User: The target is a HEPN domain protein from Bacillota: MSFELALWRIEKADTTFEEGEISFENHFYEGAINRFYYASFHAVRSLLATKGLDSPKHKGVISLFNREFVKPGLMSIQSSKTIRRLFDMRAVADYRDFATFTEEQVREARDDVRALIDEAISFLQKEMQKGKMEGTE

The starting design is a 69-residue minibinder: RISSVEFAAEELRRMGGDEDALLRDLERQDDSGTLSPAARSAGLSRDDIRKAVRMLRFFRRERQRKARR

The two are predicted to dock like this:
Amino acid sequence: MSFELALWRIEKADTTFEEGEISFENHFYEGAINRFYYASFHAVRSLLATKGLDSPKHKGVISLFNREFVKPGLMSIQSSKTIRRLFDMRAVADYRDFATFTEEQVREARDDVRALIDEAISFLQKEMQKGKMEGTE
Amino acid sequence: RISSVEFAAEELRRMGGDEDALLRDLERQDDSGTLSPAARSAGLSRDDIRKAVRMLRFFRRERQRKARR
């Protein structure tokens, strides 16, 4: 159950990332940032699913990710910085007048989010190889 | 009875870590509807095999994506 949910979420992260790439290629930079943030968010929630954790708040999800995966060394500090930066960038894009992003800012966010997703996938693959899955009776 | 993920992990270990070989074997079972003796002994249904196939296909796609970089 929880690993199946993790897989569903990481696949959603990949799909959402592709939406961000399409937006970026078409010069919709604020939309691309939105998609890249949610891609990273879905990837982090996929990891939380492996431990049966969730939160109704974005900051709660990020806090659980940091405590349960980053602090113990299961995910990199760079991945922590990436989702925090994207969270901030999305908030700026959504709520501040005259907010814009350069092509370089969006490209950097894209590359960083891709790395976070890839790291999350590697974690899930290692968990599969170990056979440590919740939802087994 | 064990989960499809747990079954895949056990079979992967027996196959020396060859995820592509395992995927091909499970795809044959799903396509034919004839489950292997190991899958039957584990109590798996065809739907459980399909779940494992989907999982392994996902990881294969990700390996291929990384290789293109």

All structures and effects on binding here are computational predictions, not measurements.

How does S3L/F58Q alter the way the binder recognises the target?

Reply: Predicted recognition worsens sharply, and no reliable complex emerges. Binder loop residue S3 has no stable target contact, whereas F58 in helix 4 rests against target I10, E11 and I121. Losing that ring is the likelier cause, though this step does not separate the substitutions.

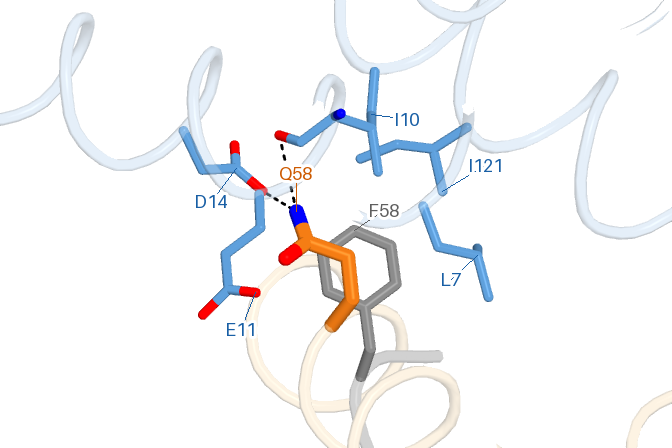
F58Q near target I10, E11 and I121, with the old side chain gray, the new one orange and target residues blue. Throughout, dashed lines are the polar contacts of just the one model drawn; only those that persist from model to model count as bonds in the text.

User: Assess whether E62R damages binding.

Reply: It does; predicted binding suffers badly. Binder E62, in helix 4, forms a salt bridge with target R114 and touches I121, but lies near the acidic D14 and D118. Arginine might suit those acids, yet the variant has no dependable placement, perhaps because R114 now repels it.

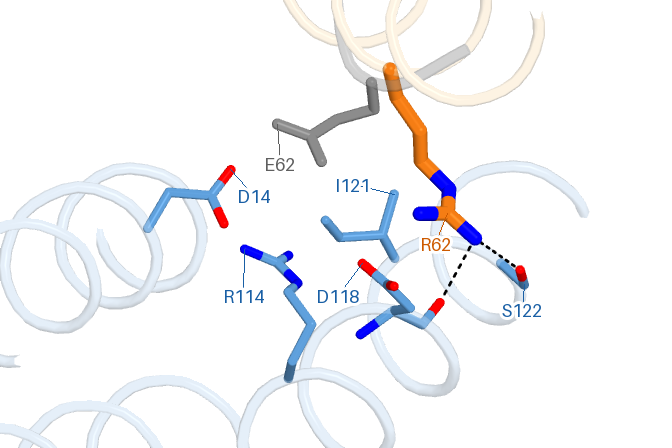
E62R among target D14, R114, D118 and I121.

User: Could V5L/M55L boost affinity?

Reply: No, it is expected to reduce binding greatly. Binder position 5, in helix 1, still meets target F3, M128 and M133, and position 55, in helix 4, still meets F3, L7 and M128. Binder R54 gains contact with target L7, while binder E19 loses its hydrogen bond to target Q129. These small shifts hardly explain the drop.

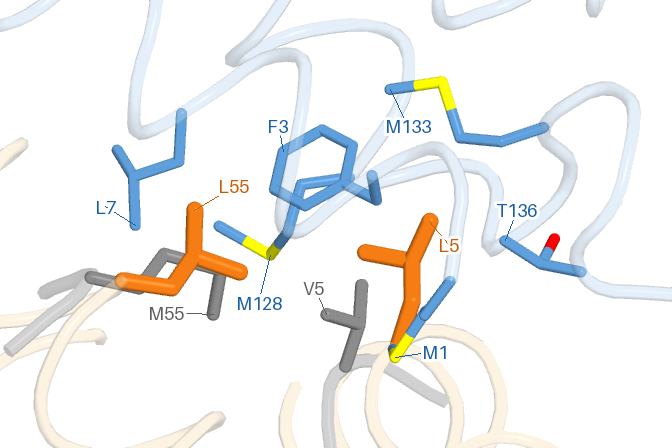
V5L/M55L beside target F3, L7, M128 and M133.

User: Does the binder bind better with K51R/R63E?

Reply: No, predicted binding is about the same, so the starting sequence remains the working design. In helix 4, binder K51's salt bridge with target E4 fades to a glancing contact, while position 63 goes from grazing target Q125 to hydrogen bonding with it. Binder L12 also reaches target Q129. The loss and gains may cancel.

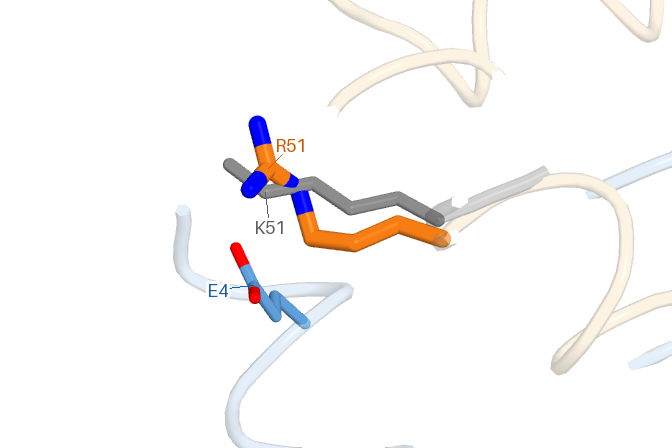
K51R next to target E4.

User: If F59L were the only difference from the working design, would binding remain the same?

Reply: No, it is predicted to fall steeply. Binder F59, in helix 4, nestles among target I121, L124, Q125 and M128. Leucine gives no trustworthy bound arrangement, suggesting that a smaller hydrophobic side chain cannot fill this largely nonpolar site.

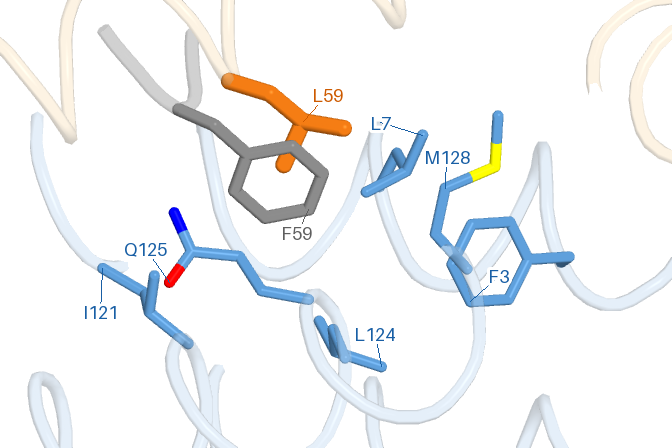
F59L amid target I121, L124, Q125 and M128.

User: What does M55F/F59E do to recognition?

Reply: Modelled recognition becomes far worse, with no convincing docking. Binder M55 normally lies against target F3, L7 and M128, where phenylalanine may be too bulky, and F59E puts a charge into the neighbouring hydrophobic site. Either could contribute.

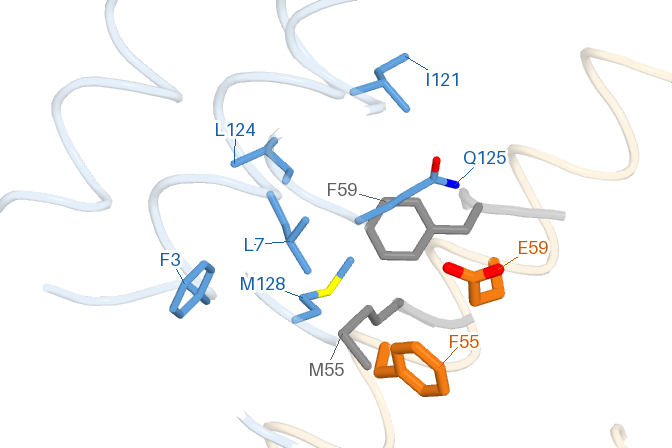
M55F/F59E facing target F3, L7, L124 and M128.

User: Assess whether E62W harms binding.

Reply: It doesn't; predicted binding improves, and E62W enters the working design. The binder gives up its salt bridge with target R114, but tryptophan lies across target D118, I121 and S122 and hydrogen bonds to D118. The gain plausibly comes from broader packing and from removing a negative charge near target D14 and D118 without adding a positive one near R114.

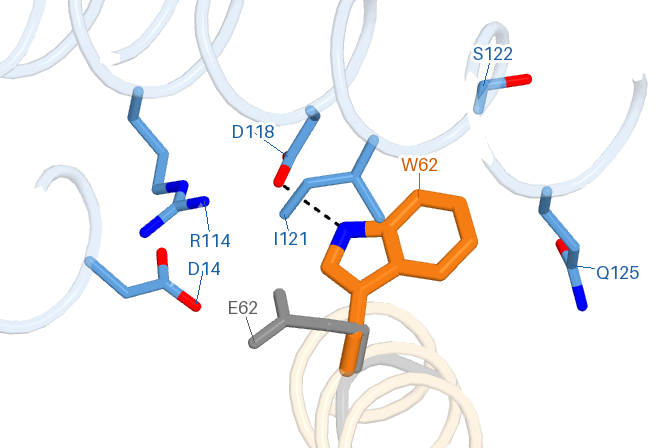
E62W alongside target R114, D118, I121 and S122.

User: Could K51R, without R63E, raise affinity?

Reply: No, computed binding stays level, and the substitution is not kept. Lysine and arginine both lean on target E4 and form a salt bridge with it, so they appear interchangeable here.

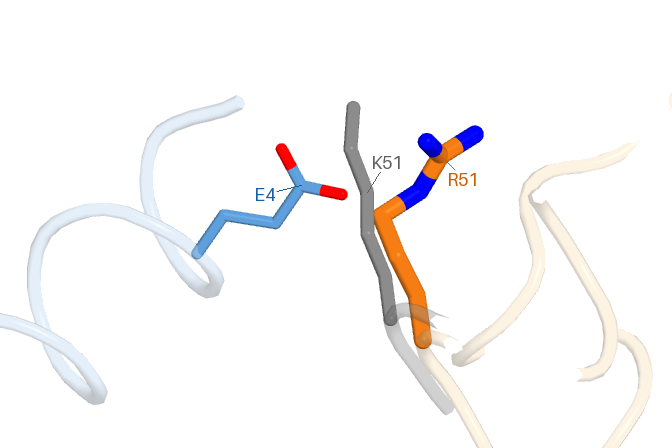
K51R opposite target E4.

User: Is binding better with F59Y?

Reply: No, it is predicted to be much worse. Tyrosine keeps contact with target I121, Q125 and M128, but loses phenylalanine's packing against L7 and L124 and hydrogen bonds to the L124 backbone instead. New contacts from binder R13 to the target Q129 backbone and from binder F58 to target L7 do not compensate. The hydroxyl may be costly to bury.

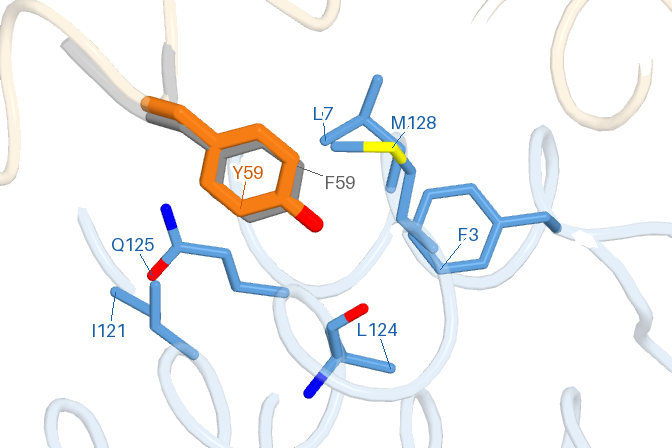
F59Y near target L7, I121, L124 and M128.

User: With K51F/R60Y as the only change, would binding stay the same?

Reply: No, it is expected to increase, and both substitutions join the working design. Binder F51 forgoes the salt bridge but still touches target E4 and adds L7, which binder F58 now also reaches. Binder position 60, in helix 4, has no lasting target contact before or after. Extra hydrophobic packing is a plausible reason, though neither substitution is tested alone.

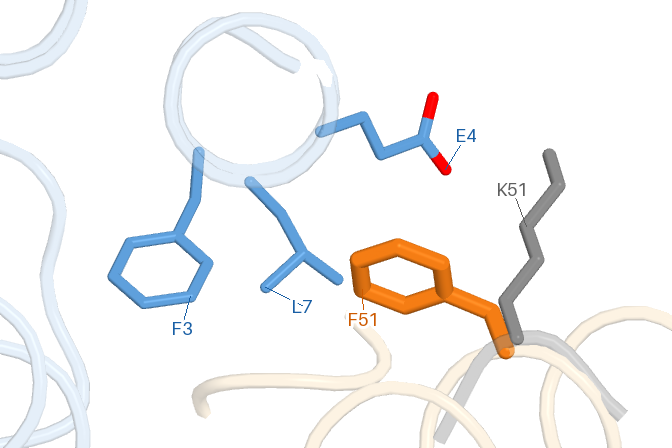
K51F beside target F3, E4 and L7.

User: How does A8V/F58Y affect recognition?

Reply: Predicted recognition improves, and both are carried forward. In helix 1, binder V8 reaches target M128, where alanine makes no consistent contact. Binder Y58 keeps the ring's contacts with target L7, I10, E11 and I121 and adds a hydrogen bond to D14, although binder M55 slips off target L7. Either substitution, or both, may supply the gain.

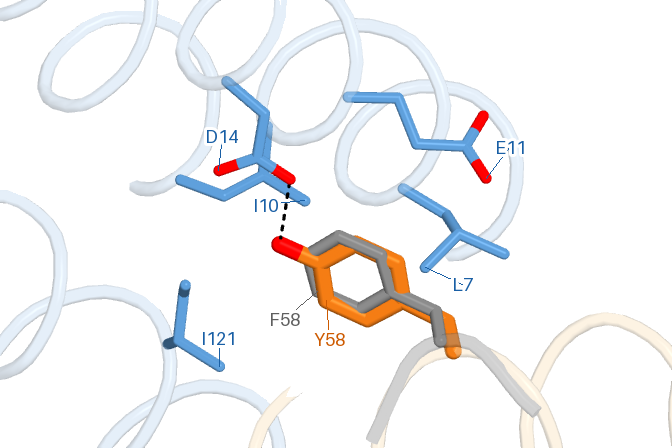
F58Y among target L7, I10, E11, D14 and I121.

User: Assess whether F59Y damages binding in this working design.

Reply: It does; modelled binding suffers severely, and the binder cannot be placed reliably. Binder F59 is now surrounded by target F3, I121, L124, Q125 and M128. This site again seems intolerant of a hydroxyl, unlike the one around binder Y58, where target D14 offers a charged partner.

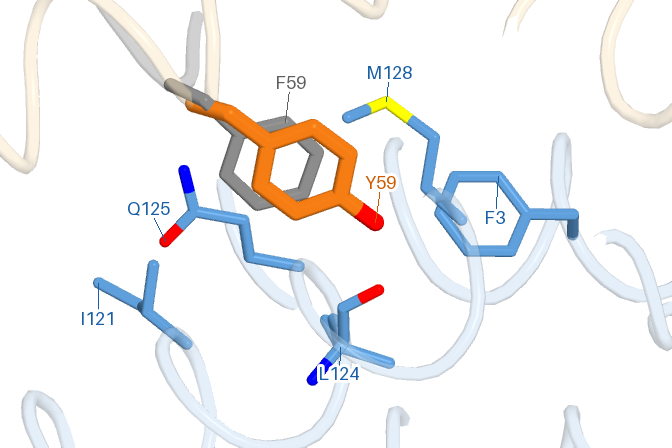
F59Y, superimposed on the earlier design's pose, near target F3, I121, L124 and M128.

User: Could L12S/Y58K strengthen binding?

Reply: No, a large loss is predicted, with no credible complex. Binder L12, in helix 1, normally touches target Q129, while binder Y58 covers target L7, I10, E11 and I121 and bonds to D14. Lysine might pair with the acids but probably cannot replace the ring's packing, and serine may add to the loss.

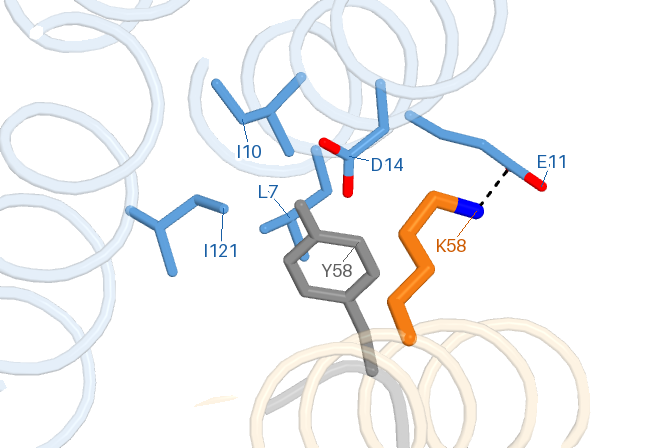
Y58K facing target I10, E11, D14 and I121.

User: Does the binder hold the target better with R54I?

Reply: No, far worse by prediction. Binder R54, in helix 4, lies along target L7 and forms a salt bridge with E11. Isoleucine loses the charge pairing and only brushes L7.

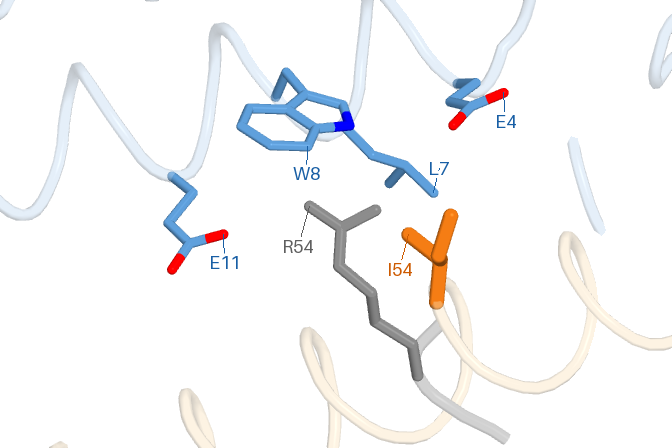
R54I near target L7 and E11.

User: If R54Q were the sole difference, would binding remain the same?

Reply: Yes, it is expected to stay about the same, and the working design keeps R54. Glutamine makes no persistent target contact, while binder M55 regains target L7. The salt bridge therefore looks dispensable, and isoleucine's penalty may instead reflect its branched, nonpolar side chain.

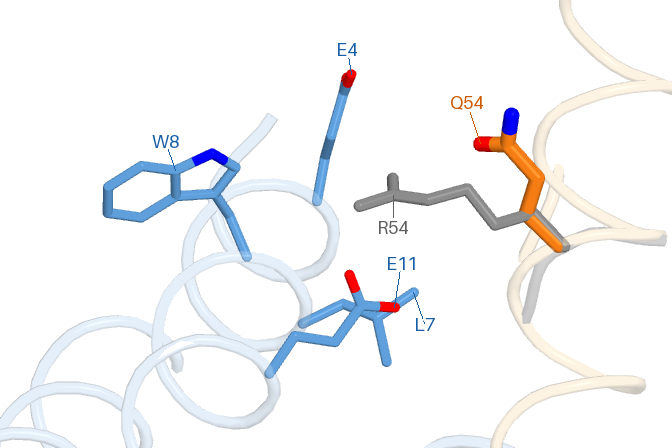
R54Q near target L7 and E11.

User: How does V5I/F59L change recognition?

Reply: Computed recognition worsens. Binder I5 keeps target F3 and G131 but loses M128 and M133. Binder L59 keeps target Q125 and M128 but loses F3, I121 and L124. Although binder E19 picks up target M128, thinner packing at either position could explain the decline.

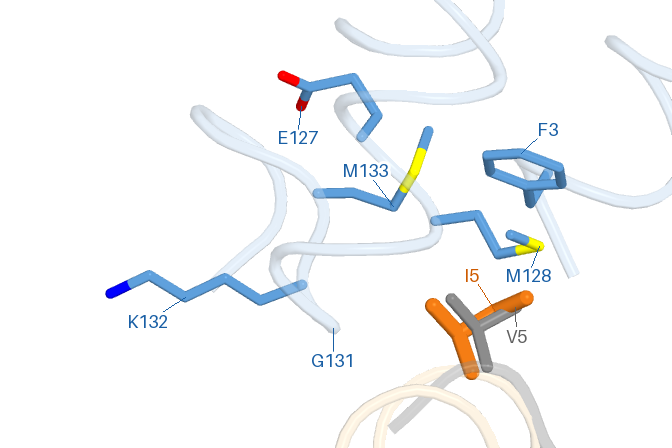
V5I beside target F3, M128, G131 and M133.

User: Assess whether E19V/F59M impairs binding.

Reply: It does; predicted binding drops heavily, leaving the docking uncertain. Valine cannot make the hydrogen bonds from binder E19, in helix 2, to target Q125 and Q129, and methionine lacks the flat ring of binder F59. Their separate costs are unknown.

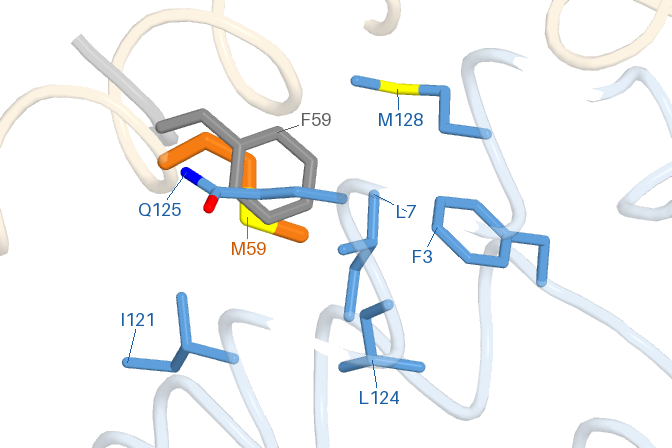
F59M amid target F3, I121, L124 and M128.

User: Could R69K boost affinity?

Reply: No, it is predicted to reduce binding. Binder R69, in the terminal loop, forms a salt bridge with target D118 and rests against R114 despite their like charges. Lysine holds neither contact, perhaps because it lacks arginine's reach and flat guanidinium group.

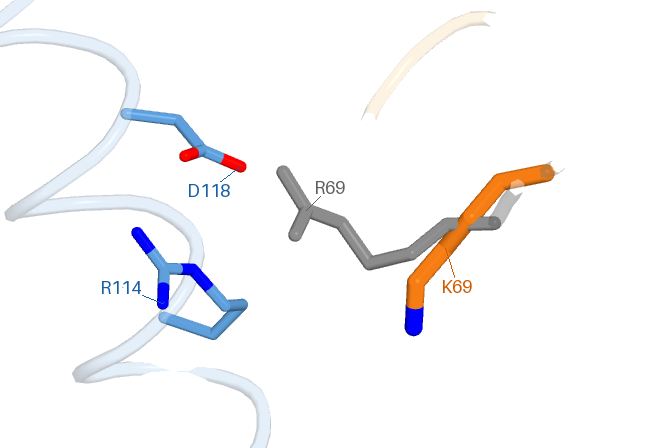
R69K next to target R114 and D118.

User: Which design is best overall, and what does this target want from a binder?

Reply: The best carries A8V/K51F/F58Y/R60Y/E62W and is predicted to bind far better than the start, with a confidently modelled interface. Its sequence is: RISSVEFVAEELRRMGGDEDALLRDLERQDDSGTLSPAARSAGLSRDDIRFAVRMLRYFYRWRQRKARR

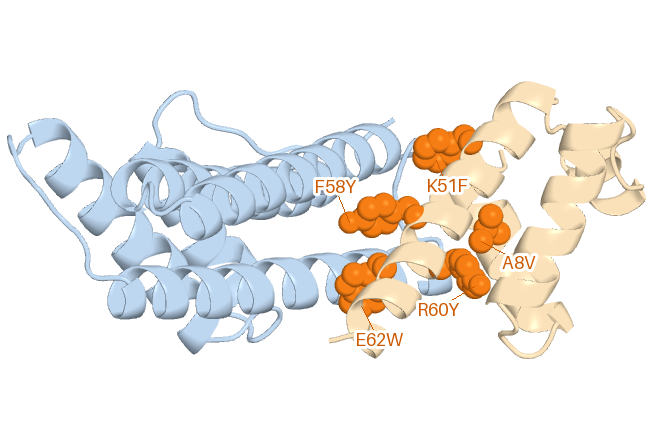
The final complex, with the target pale blue, the binder pale orange and side chains that differ from the start as orange spheres.

The predictions favor an aromatic face on binder helix 4. Position 59 wants phenylalanine against target F3, I121, L124 and M128. Position 58 suits a ring, with tyrosine also reaching target D14, and position 62 suits tryptophan over target D118, I121 and S122. Binder F51 extends this face to target F3, E4 and L7, though its benefit, like that of Y58, appears only in a paired substitution.

Around this core, binder V5, V8, M55 and L56 enclose target M128, binder E19 hydrogen bonds to target Q125 and Q129, and binder R69 pairs with target D118. Binder position 54 accepts polar arginine or glutamine.

The predictions argue against replacing binder F59, even with leucine or tyrosine, and against E62R, R54I, R69K, V5L/M55L and the combinations that remove the ring at position 58.